Researcher: What surface does this nanobody cover on its target, a bacterial DUF2442 domain-containing protein?

Modeller: A largely acidic stretch of loops and strands, with an exposed tyrosine on one side and a hydrophobic patch on the other. The structures and outcomes here are all computed, so every statement about binding is a prediction, not a measurement.

Researcher: This is the target sequence: MKFHKVKDVSALSNLRLNIQFTNGTTKIYDVAPLMQRFSVFKILGDEALFRDVKVEQGGYGIVWNDDLDLSCDEL

And this is the starting nanobody, numbered straight along its chain: EVQLQASGGGLVQAGGSLRLSCAASRSISSMNFLGWYRQAPGKQRELVASIVRSGDIFYPDSVKGRFAISRDNAENTVYLQMNSLKPEDTAVYYCNTSVSFEGRFWGQGTQVTVSS

Folding the sequences together gives this model.
């Protein structure tokens, strides 16, 4: 599996993310299934937190806070 | 839960070297992201090195060429070799990891002080 760094991320409606990778591809990522399956993600029901998503320095993933992220391997 | 134990900080003269270690309580070969960050008083915490599962490595320009991250999967340990240290490198250094579907875990900091 080729590794692709994240270039940009933005929050969409309905717990979805628009993710742009450095190779020029994009992906719509649905966070809702993660919230259903894994308790650590349930805090993303807070819309302000969900929308405060940022690209990790170096591009290896996206982060919401110090304790919650998704790495490129998960995206 | 991942427990991370960082060590190796101390006082060193400018131009000197230090090697930081971060021992993990679980296999680091399965971790998506392993990183070193630092925070000086009054400043924001900043990334200084990261390595991902594939072995790809990132350094910001401020430390590139002077710092080297490495890992030893058999020892479950991540290292940060810091060379050509400057007083500006004085900070508390933290290691962290990202684990699939579990979030991000941080070690306690280790103080690095570089005297002129």
């Amino acid at each position: 599996m080729k590794f692709h760094k994240v270039k940009d991320v933005s929050a969409l409606s309905n717990l979805r993310l628009n993710i742009q990778f450095t190779n020029g591809t994009t992906k719509i990522y649905d966070v809702a299934p993660l919230m259903q399956r894994f308790s650590v993600f349930k805090i993303l029901g807070d819309e302000a937190l969900f929308r405060d998503v940022k690209v990790e320095q170096g591009g290896y993933g996206i982060v919401w806070n110090d304790d919650l992220d998704l790495s490129c391997d998960e995206l | 839960e991942v427990q991370l134990q960082a060590s190796g900080g101390g006082l060193v003269q400018a131009g000197g070297s230090l090697r930081l270690s971060c021992a993990a309580s679980r296999s680091i070969s399965s971790m998506n992201f392993l990183g070193w960050y630092r925070q000086a008083p009054g400043k924001q915490r900043e990334l200084v090195a990261s390595i991902v599962r594939s072995g790809d490595i990132f350094y910001p320009d401020s430390v590139k060429g002077r710092f080297a991250i490495s890992r030893d999967n058999a020892e479950n340990t991540v290292y940060l070799q810091m060379n050509s240290l400057k007083p500006e490198d004085t900070a508390v250094y933290y290691c962290n990891t990202s684990v699939s579907f579990e979030g991000r875990f941080w070690g306690q900091g280790t103080q690095v002080t570089v005297s002129s």

The first mutant changes the binder's Arg104 to Lys, in CDR3. The arginine forms salt bridges with target Glu56 and Asp69 and a backbone hydrogen bond with Asp67. What happens?

Modeller: The change is predicted to be deleterious. Lysine keeps those interactions, so the contacts offer no clear explanation. Arginine's broad, flat guanidinium group may suit this acidic surface better than a compact amine.

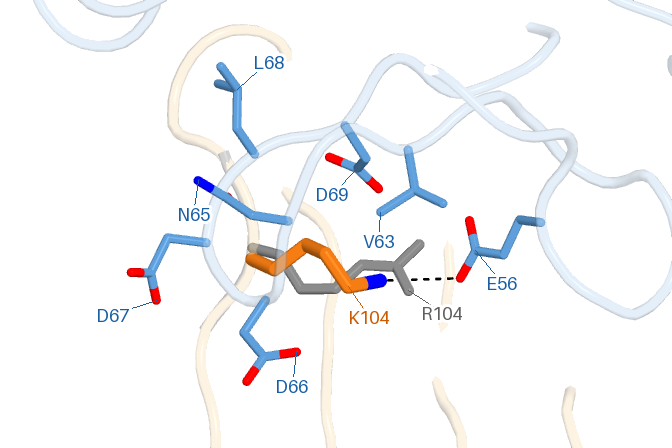
Arg104 to Lys near target Glu56, Asp67 and Asp69, with the old side chain gray, the new one orange and target residues blue. Here and below, any dashes link polar atoms that lie close in one sampled model; the text follows the consensus of the predictions, so the two can differ.

Researcher: What about Val52 to Thr in CDR2? The valine rests against target Phe3 and Tyr60.

Modeller: The modelled interface deteriorates. Threonine still touches Tyr60 but loses Phe3. It has nearly valine's shape, so the likely problem is a polar hydroxyl where the aromatic rings favor a methyl group.

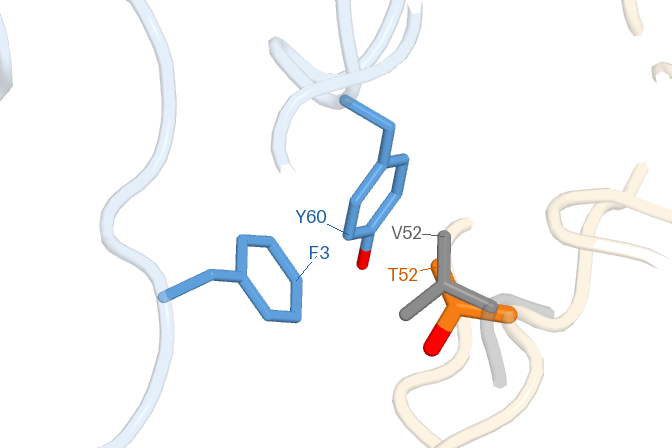
Val52 to Thr, with target Phe3 and Tyr60.

Researcher: In CDR1, Phe33 lies against target Glu56 and Tyr60. How does Phe33 to Lys fare?

Modeller: It is predicted to stabilize the complex, and this mutant becomes the working design. Lysine keeps both contacts and adds salt bridges to target Glu56 and Asp69. The binder's Arg104 gives up its own bridges to those acids and settles against target Val63, Asn65 and Asp66. The gain probably comes from pairing the acids from position 33 while Arg104 finds other partners.

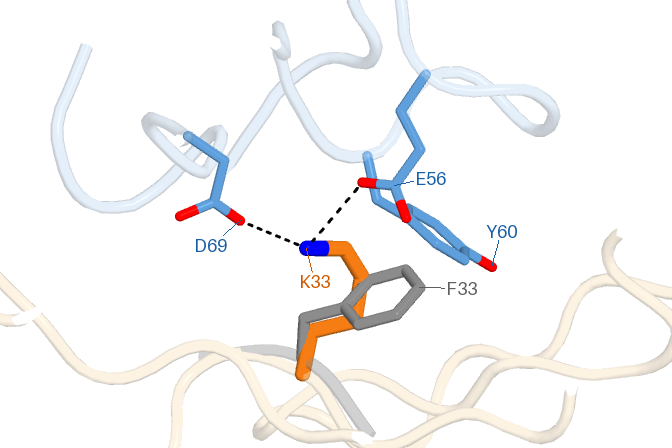
Phe33 to Lys, with target Glu56, Tyr60 and Asp69.

Researcher: With Lys33 in place, take Ile57 to Leu in CDR2. The isoleucine's only contact is a hydrogen bond from its backbone to target Tyr60.

Modeller: That is predicted to be deleterious. The bond survives, although the binder's Ser50 loses contact with Tyr60 and Phe58 loses its backbone bond to it. The effect seems indirect: isoleucine branches at its beta carbon, which favors an extended backbone, and leucine may support that shape less well.

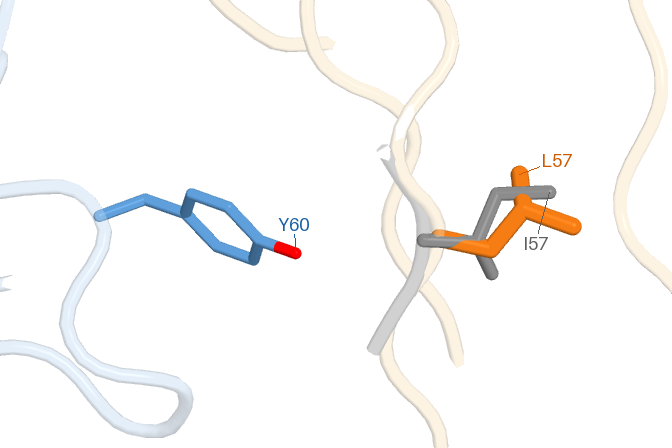
Ile57 to Leu, with target Tyr60.

Researcher: Ser98 in CDR3 hydrogen-bonds to target Asp69. What does Ser98 to Tyr do?

Modeller: The modelled interface deteriorates sharply. Tyrosine bonds to target Glu74 and the Asp69 backbone, and touches Ser71. However, the binder's Asn32 loses its packing against Ser71 and its bond to Glu74, and Lys33 comes away from target Tyr60. The ring probably crowds its neighbors, at a cost its own contacts cannot repay.

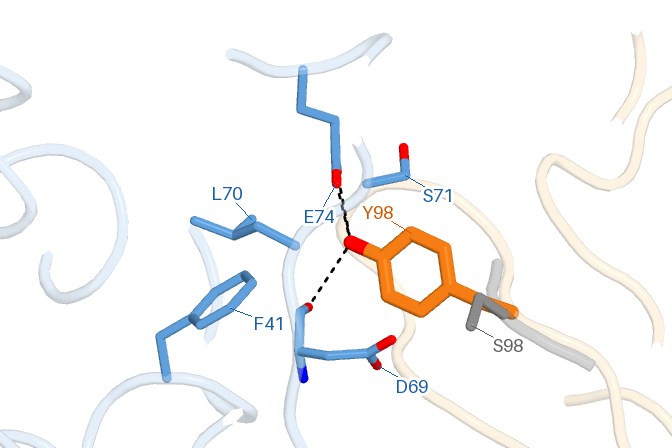
Ser98 to Tyr, with target Asp69, Ser71 and Glu74.

Researcher: Back at the binder position that touches target Phe3 and Tyr60, what about Val52 to Leu?

Modeller: It is predicted to destabilize the complex. Leucine reaches both rings, so its contacts don't account for the result. Together with threonine, it suggests that this spot needs both valine's compact shape and its nonpolar character.

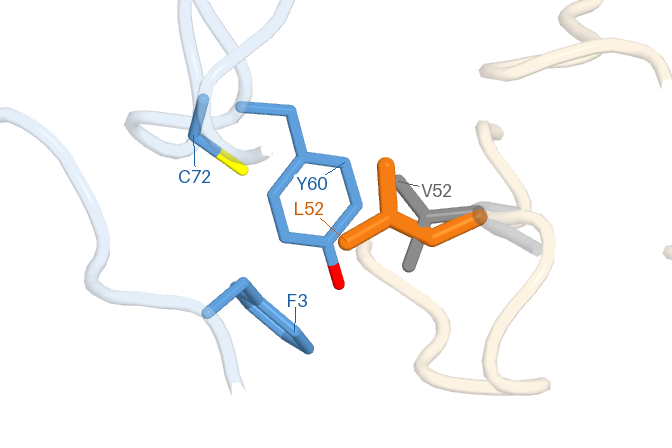
Val52 to Leu, with target Phe3 and Tyr60.

Researcher: Consider Asp56 to Asn in CDR2. In the working design, the aspartate touches target Phe3 and Tyr60 and hydrogen-bonds to the tyrosine.

Modeller: The change is predicted to be strongly deleterious. Asparagine still touches Tyr60, but the hydrogen bond and the Phe3 contact go. The binder's Lys33 and Ser50 also lose Tyr60, and Val52 loses Phe3. Since the size hardly changes, the carboxylate, a strong hydrogen-bond acceptor, probably helps organize this cluster.

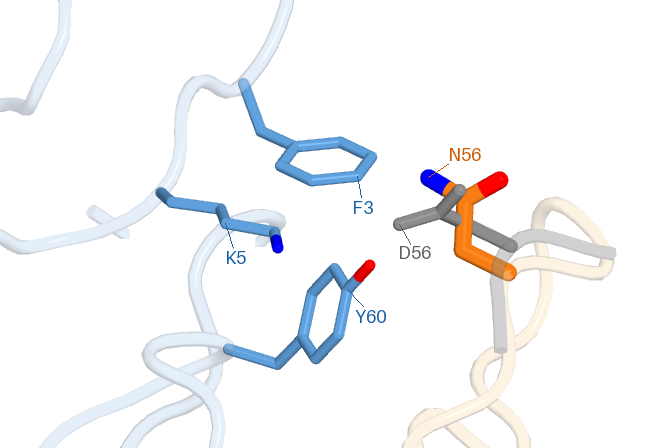
Asp56 to Asn, with target Phe3, Lys5 and Tyr60.

Researcher: Phe101 in CDR3 sits on the hydrophobic patch of target Leu34, Phe38 and Phe41, and its backbone bonds to Glu74. How about Phe101 to His?

Modeller: The modelled interface improves, so His101 joins Lys33 in the working design. Histidine keeps Phe38 and the backbone bond but no longer reaches Leu34 or Phe41, and the binder's Asn32 loses its bond to Glu74. The contacts don't explain the gain. A smaller, more polar ring may simply be more comfortable beside an acidic residue.

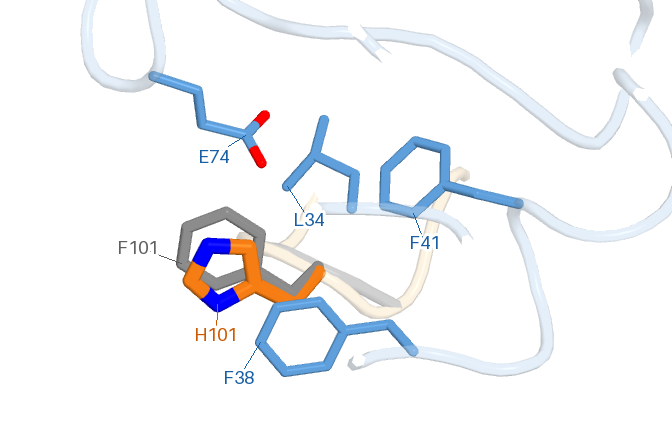
Phe101 to His, with target Leu34, Phe38, Phe41 and Glu74.

Researcher: On that background, what about Ile57 to Val, where the binder's backbone bonds to target Tyr60?

Modeller: It is predicted to be neutral, and Ile57 stays. Valine keeps that bond. The binder's Phe58 loses its backbone bond to Tyr60, just as with leucine, so that loss alone cannot explain leucine's result. Valine shares isoleucine's beta branch, which supports the idea that backbone preference matters here.

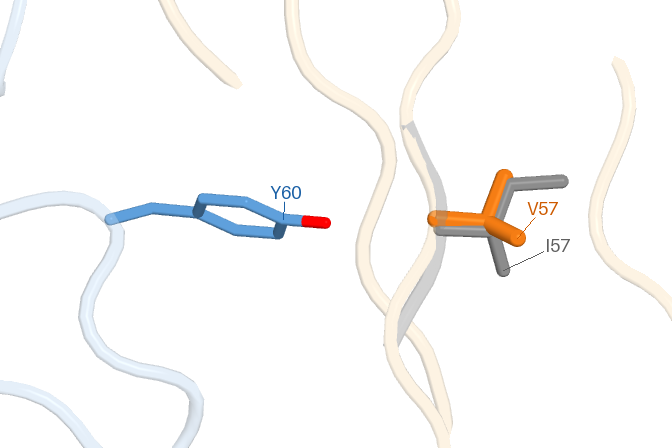
Ile57 to Val, with target Tyr60.

Researcher: The binder's Asp56 now has a salt bridge to target Lys5, besides touching and bonding to Tyr60. What comes of Asp56 to Ser?

Modeller: The mutant is predicted to destabilize the complex. Serine only grazes Tyr60, and both the salt bridge and the hydrogen bond disappear. Both uncharged replacements point to a need for the carboxylate, though it is unclear why asparagine, on the earlier background, costs more.

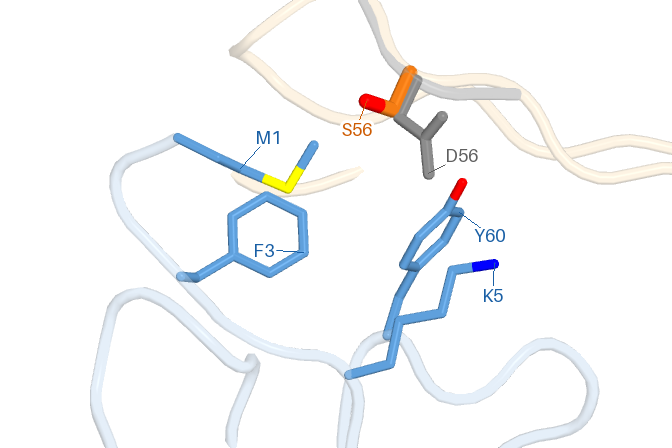
Asp56 to Ser, with target Lys5 and Tyr60.

Researcher: Phe58 in CDR2 lies across target Gln57, Gly58 and Tyr60, with a backbone bond to the tyrosine. What is the prediction for Phe58 to Asp?

Modeller: A large deterioration of the modelled interface. Aspartate touches only Tyr60, and the hydrogen bonds to that tyrosine from binder positions 56, 57 and 58 are lost. A short, charged side chain probably cannot cover this loop, and may also repel the binder's Asp56.

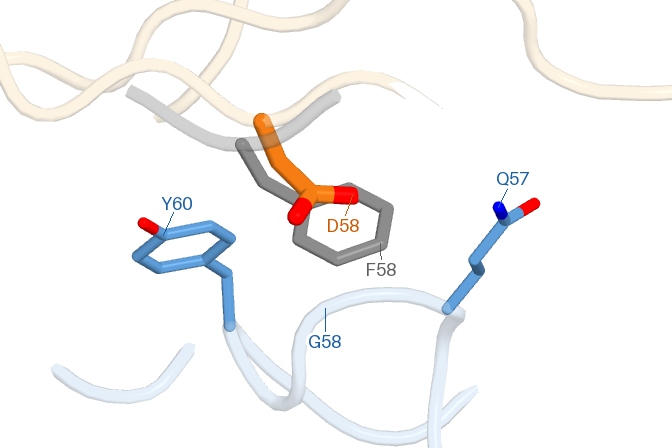
Phe58 to Asp, with target Gln57, Gly58 and Tyr60.

Researcher: Ser50, also in CDR2, touches target Tyr60. How does Ser50 to Tyr compare?

Modeller: The modelled interface holds about level, so the working design keeps serine. The new ring adds contacts with target Glu56 and Gln57 and bonds to the Gln57 backbone. Meanwhile, binder Lys33 loses target Tyr60, and binder Val52 loses target Phe3. Gains and losses appear to cancel.

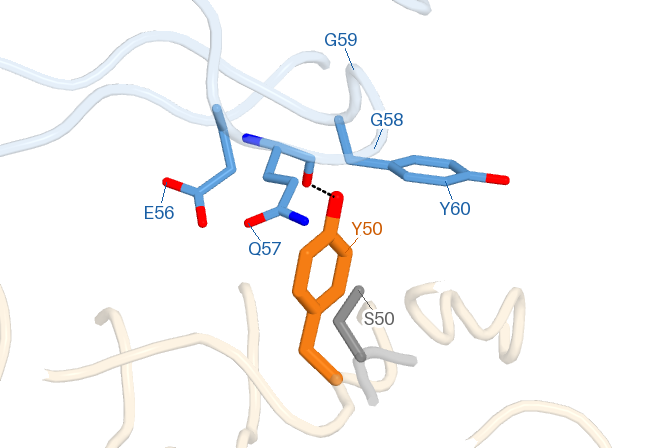
Ser50 to Tyr, with target Glu56, Gln57 and Tyr60.

Researcher: And Phe58 to Asn, replacing the ring that covers target Gln57, Gly58 and Tyr60?

Modeller: That is predicted to be deleterious, though less so than aspartate. Asparagine loses Gln57 but keeps Gly58, Tyr60 and the backbone bond. Its flat, uncharged amide may be a partial substitute for the ring.

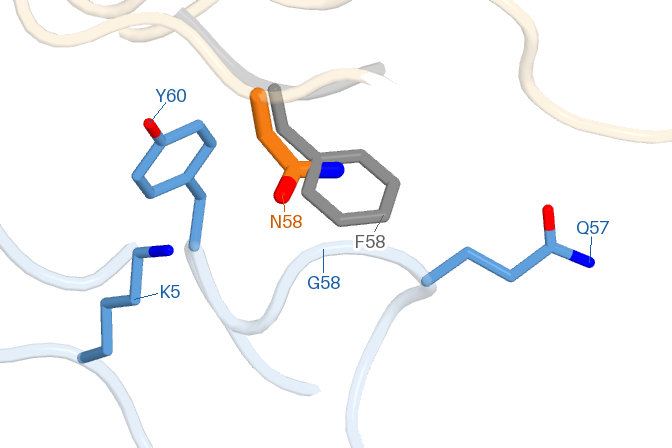
Phe58 to Asn, with target Gln57, Gly58 and Tyr60.

Researcher: What about Phe58 to His, against the same target loop?

Modeller: The prediction is neutral, and Phe58 remains. Histidine also loses target Gln57 while keeping Gly58, Tyr60 and the backbone bond. Its partners match asparagine's, so the difference plausibly lies in having an aromatic ring to lay against the loop. Glycine has no side chain, which leaves its backbone accessible to a flat face.

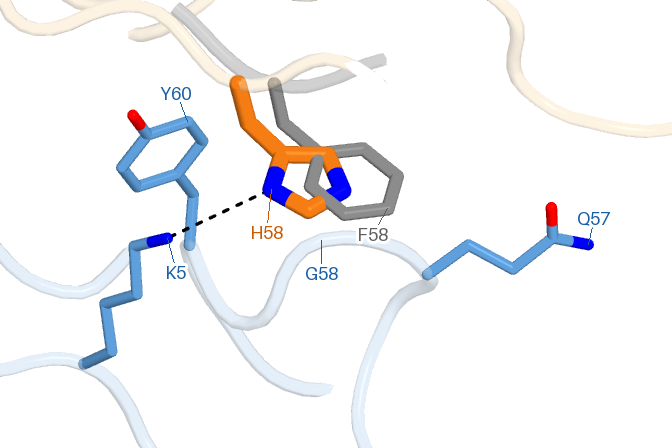
Phe58 to His, with target Gln57, Gly58 and Tyr60.

Researcher: In the working design, the binder's Arg104 runs along target Val63, Asp66, Asp67 and Asp69, and bonds to the backbones of Asn65 and Asp67. What does Arg104 to Asn do?

Modeller: It is predicted to destabilize the complex severely. Asparagine stays against Asp66 and Asp67, bonding to their backbones, but loses Val63, Asn65 and Asp69. Binder Lys33 and Ser50 also lose target Tyr60. Reach and positive charge probably both matter, which fits the milder penalty for lysine in the starting design.

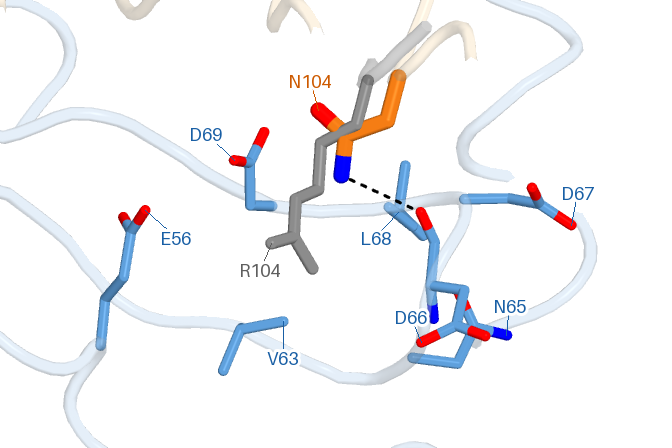
Arg104 to Asn, with target Val63, Asn65, Asp66, Asp67 and Asp69.

Researcher: How about Phe58 to Leu, again at the ring lying over target Gln57, Gly58 and Tyr60?

Modeller: The modelled interface deteriorates markedly. Leucine touches Gln57 and Tyr60 but misses Gly58, and the backbone bonds from binder positions 57 and 58 to Tyr60 are lost. Aspartate shares those losses, whereas histidine and asparagine avoid them. A flat, uncharged face therefore seems to matter more than hydrophobicity alone.

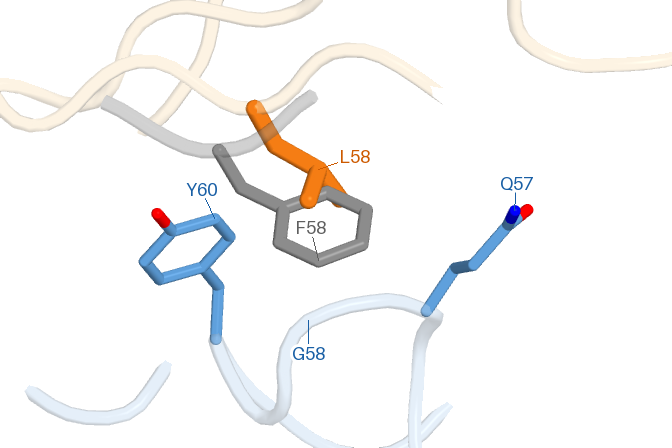
Phe58 to Leu, with target Gln57, Gly58 and Tyr60.

Researcher: Which design comes out best overall?

Modeller: The one carrying Phe33 to Lys and Phe101 to His. It is predicted to bind better than the starting nanobody, and its modelled interface is moderately confident. Its sequence is: EVQLQASGGGLVQAGGSLRLSCAASRSISSMNKLGWYRQAPGKQRELVASIVRSGDIFYPDSVKGRFAISRDNAENTVYLQMNSLKPEDTAVYYCNTSVSHEGRFWGQGTQVTVSS

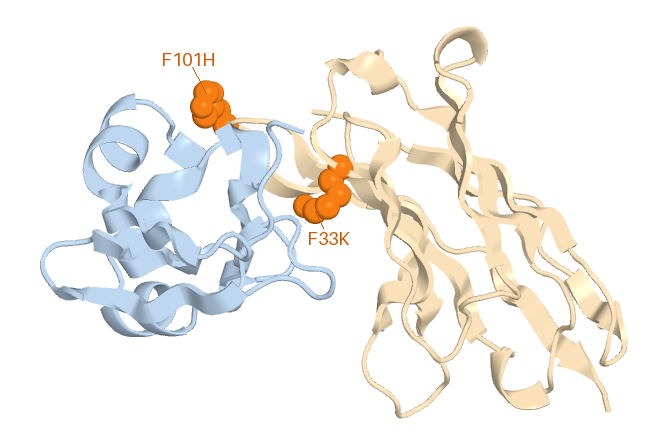
The whole final complex, with the target pale blue, the binder pale orange and the changed side chains, Lys33 and His101, as orange spheres.

Researcher: So what does this target want from a binder?

Modeller: On the acidic surface, the predictions favor long, positive side chains: binder Lys33 pairing with target Glu56 and Asp69, and binder Arg104 lying along the target stretch from Val63 to Asp69. Around target Tyr60, they favor a closely fitted CDR2, with compact, nonpolar valine at 52, aspartate at 56 near target Lys5, a beta-branched residue at 57, and phenylalanine or histidine at 58. Beside target Phe38, they prefer histidine to phenylalanine at binder position 101.

They argue against removing the charge at binder positions 56 or 104, losing the ring at 58, and putting a bulky ring at 98. Tyrosine at 50 is tolerated without predicted gain. New contacts seem to offer little when they displace the neighboring ones, especially around the target's Tyr60.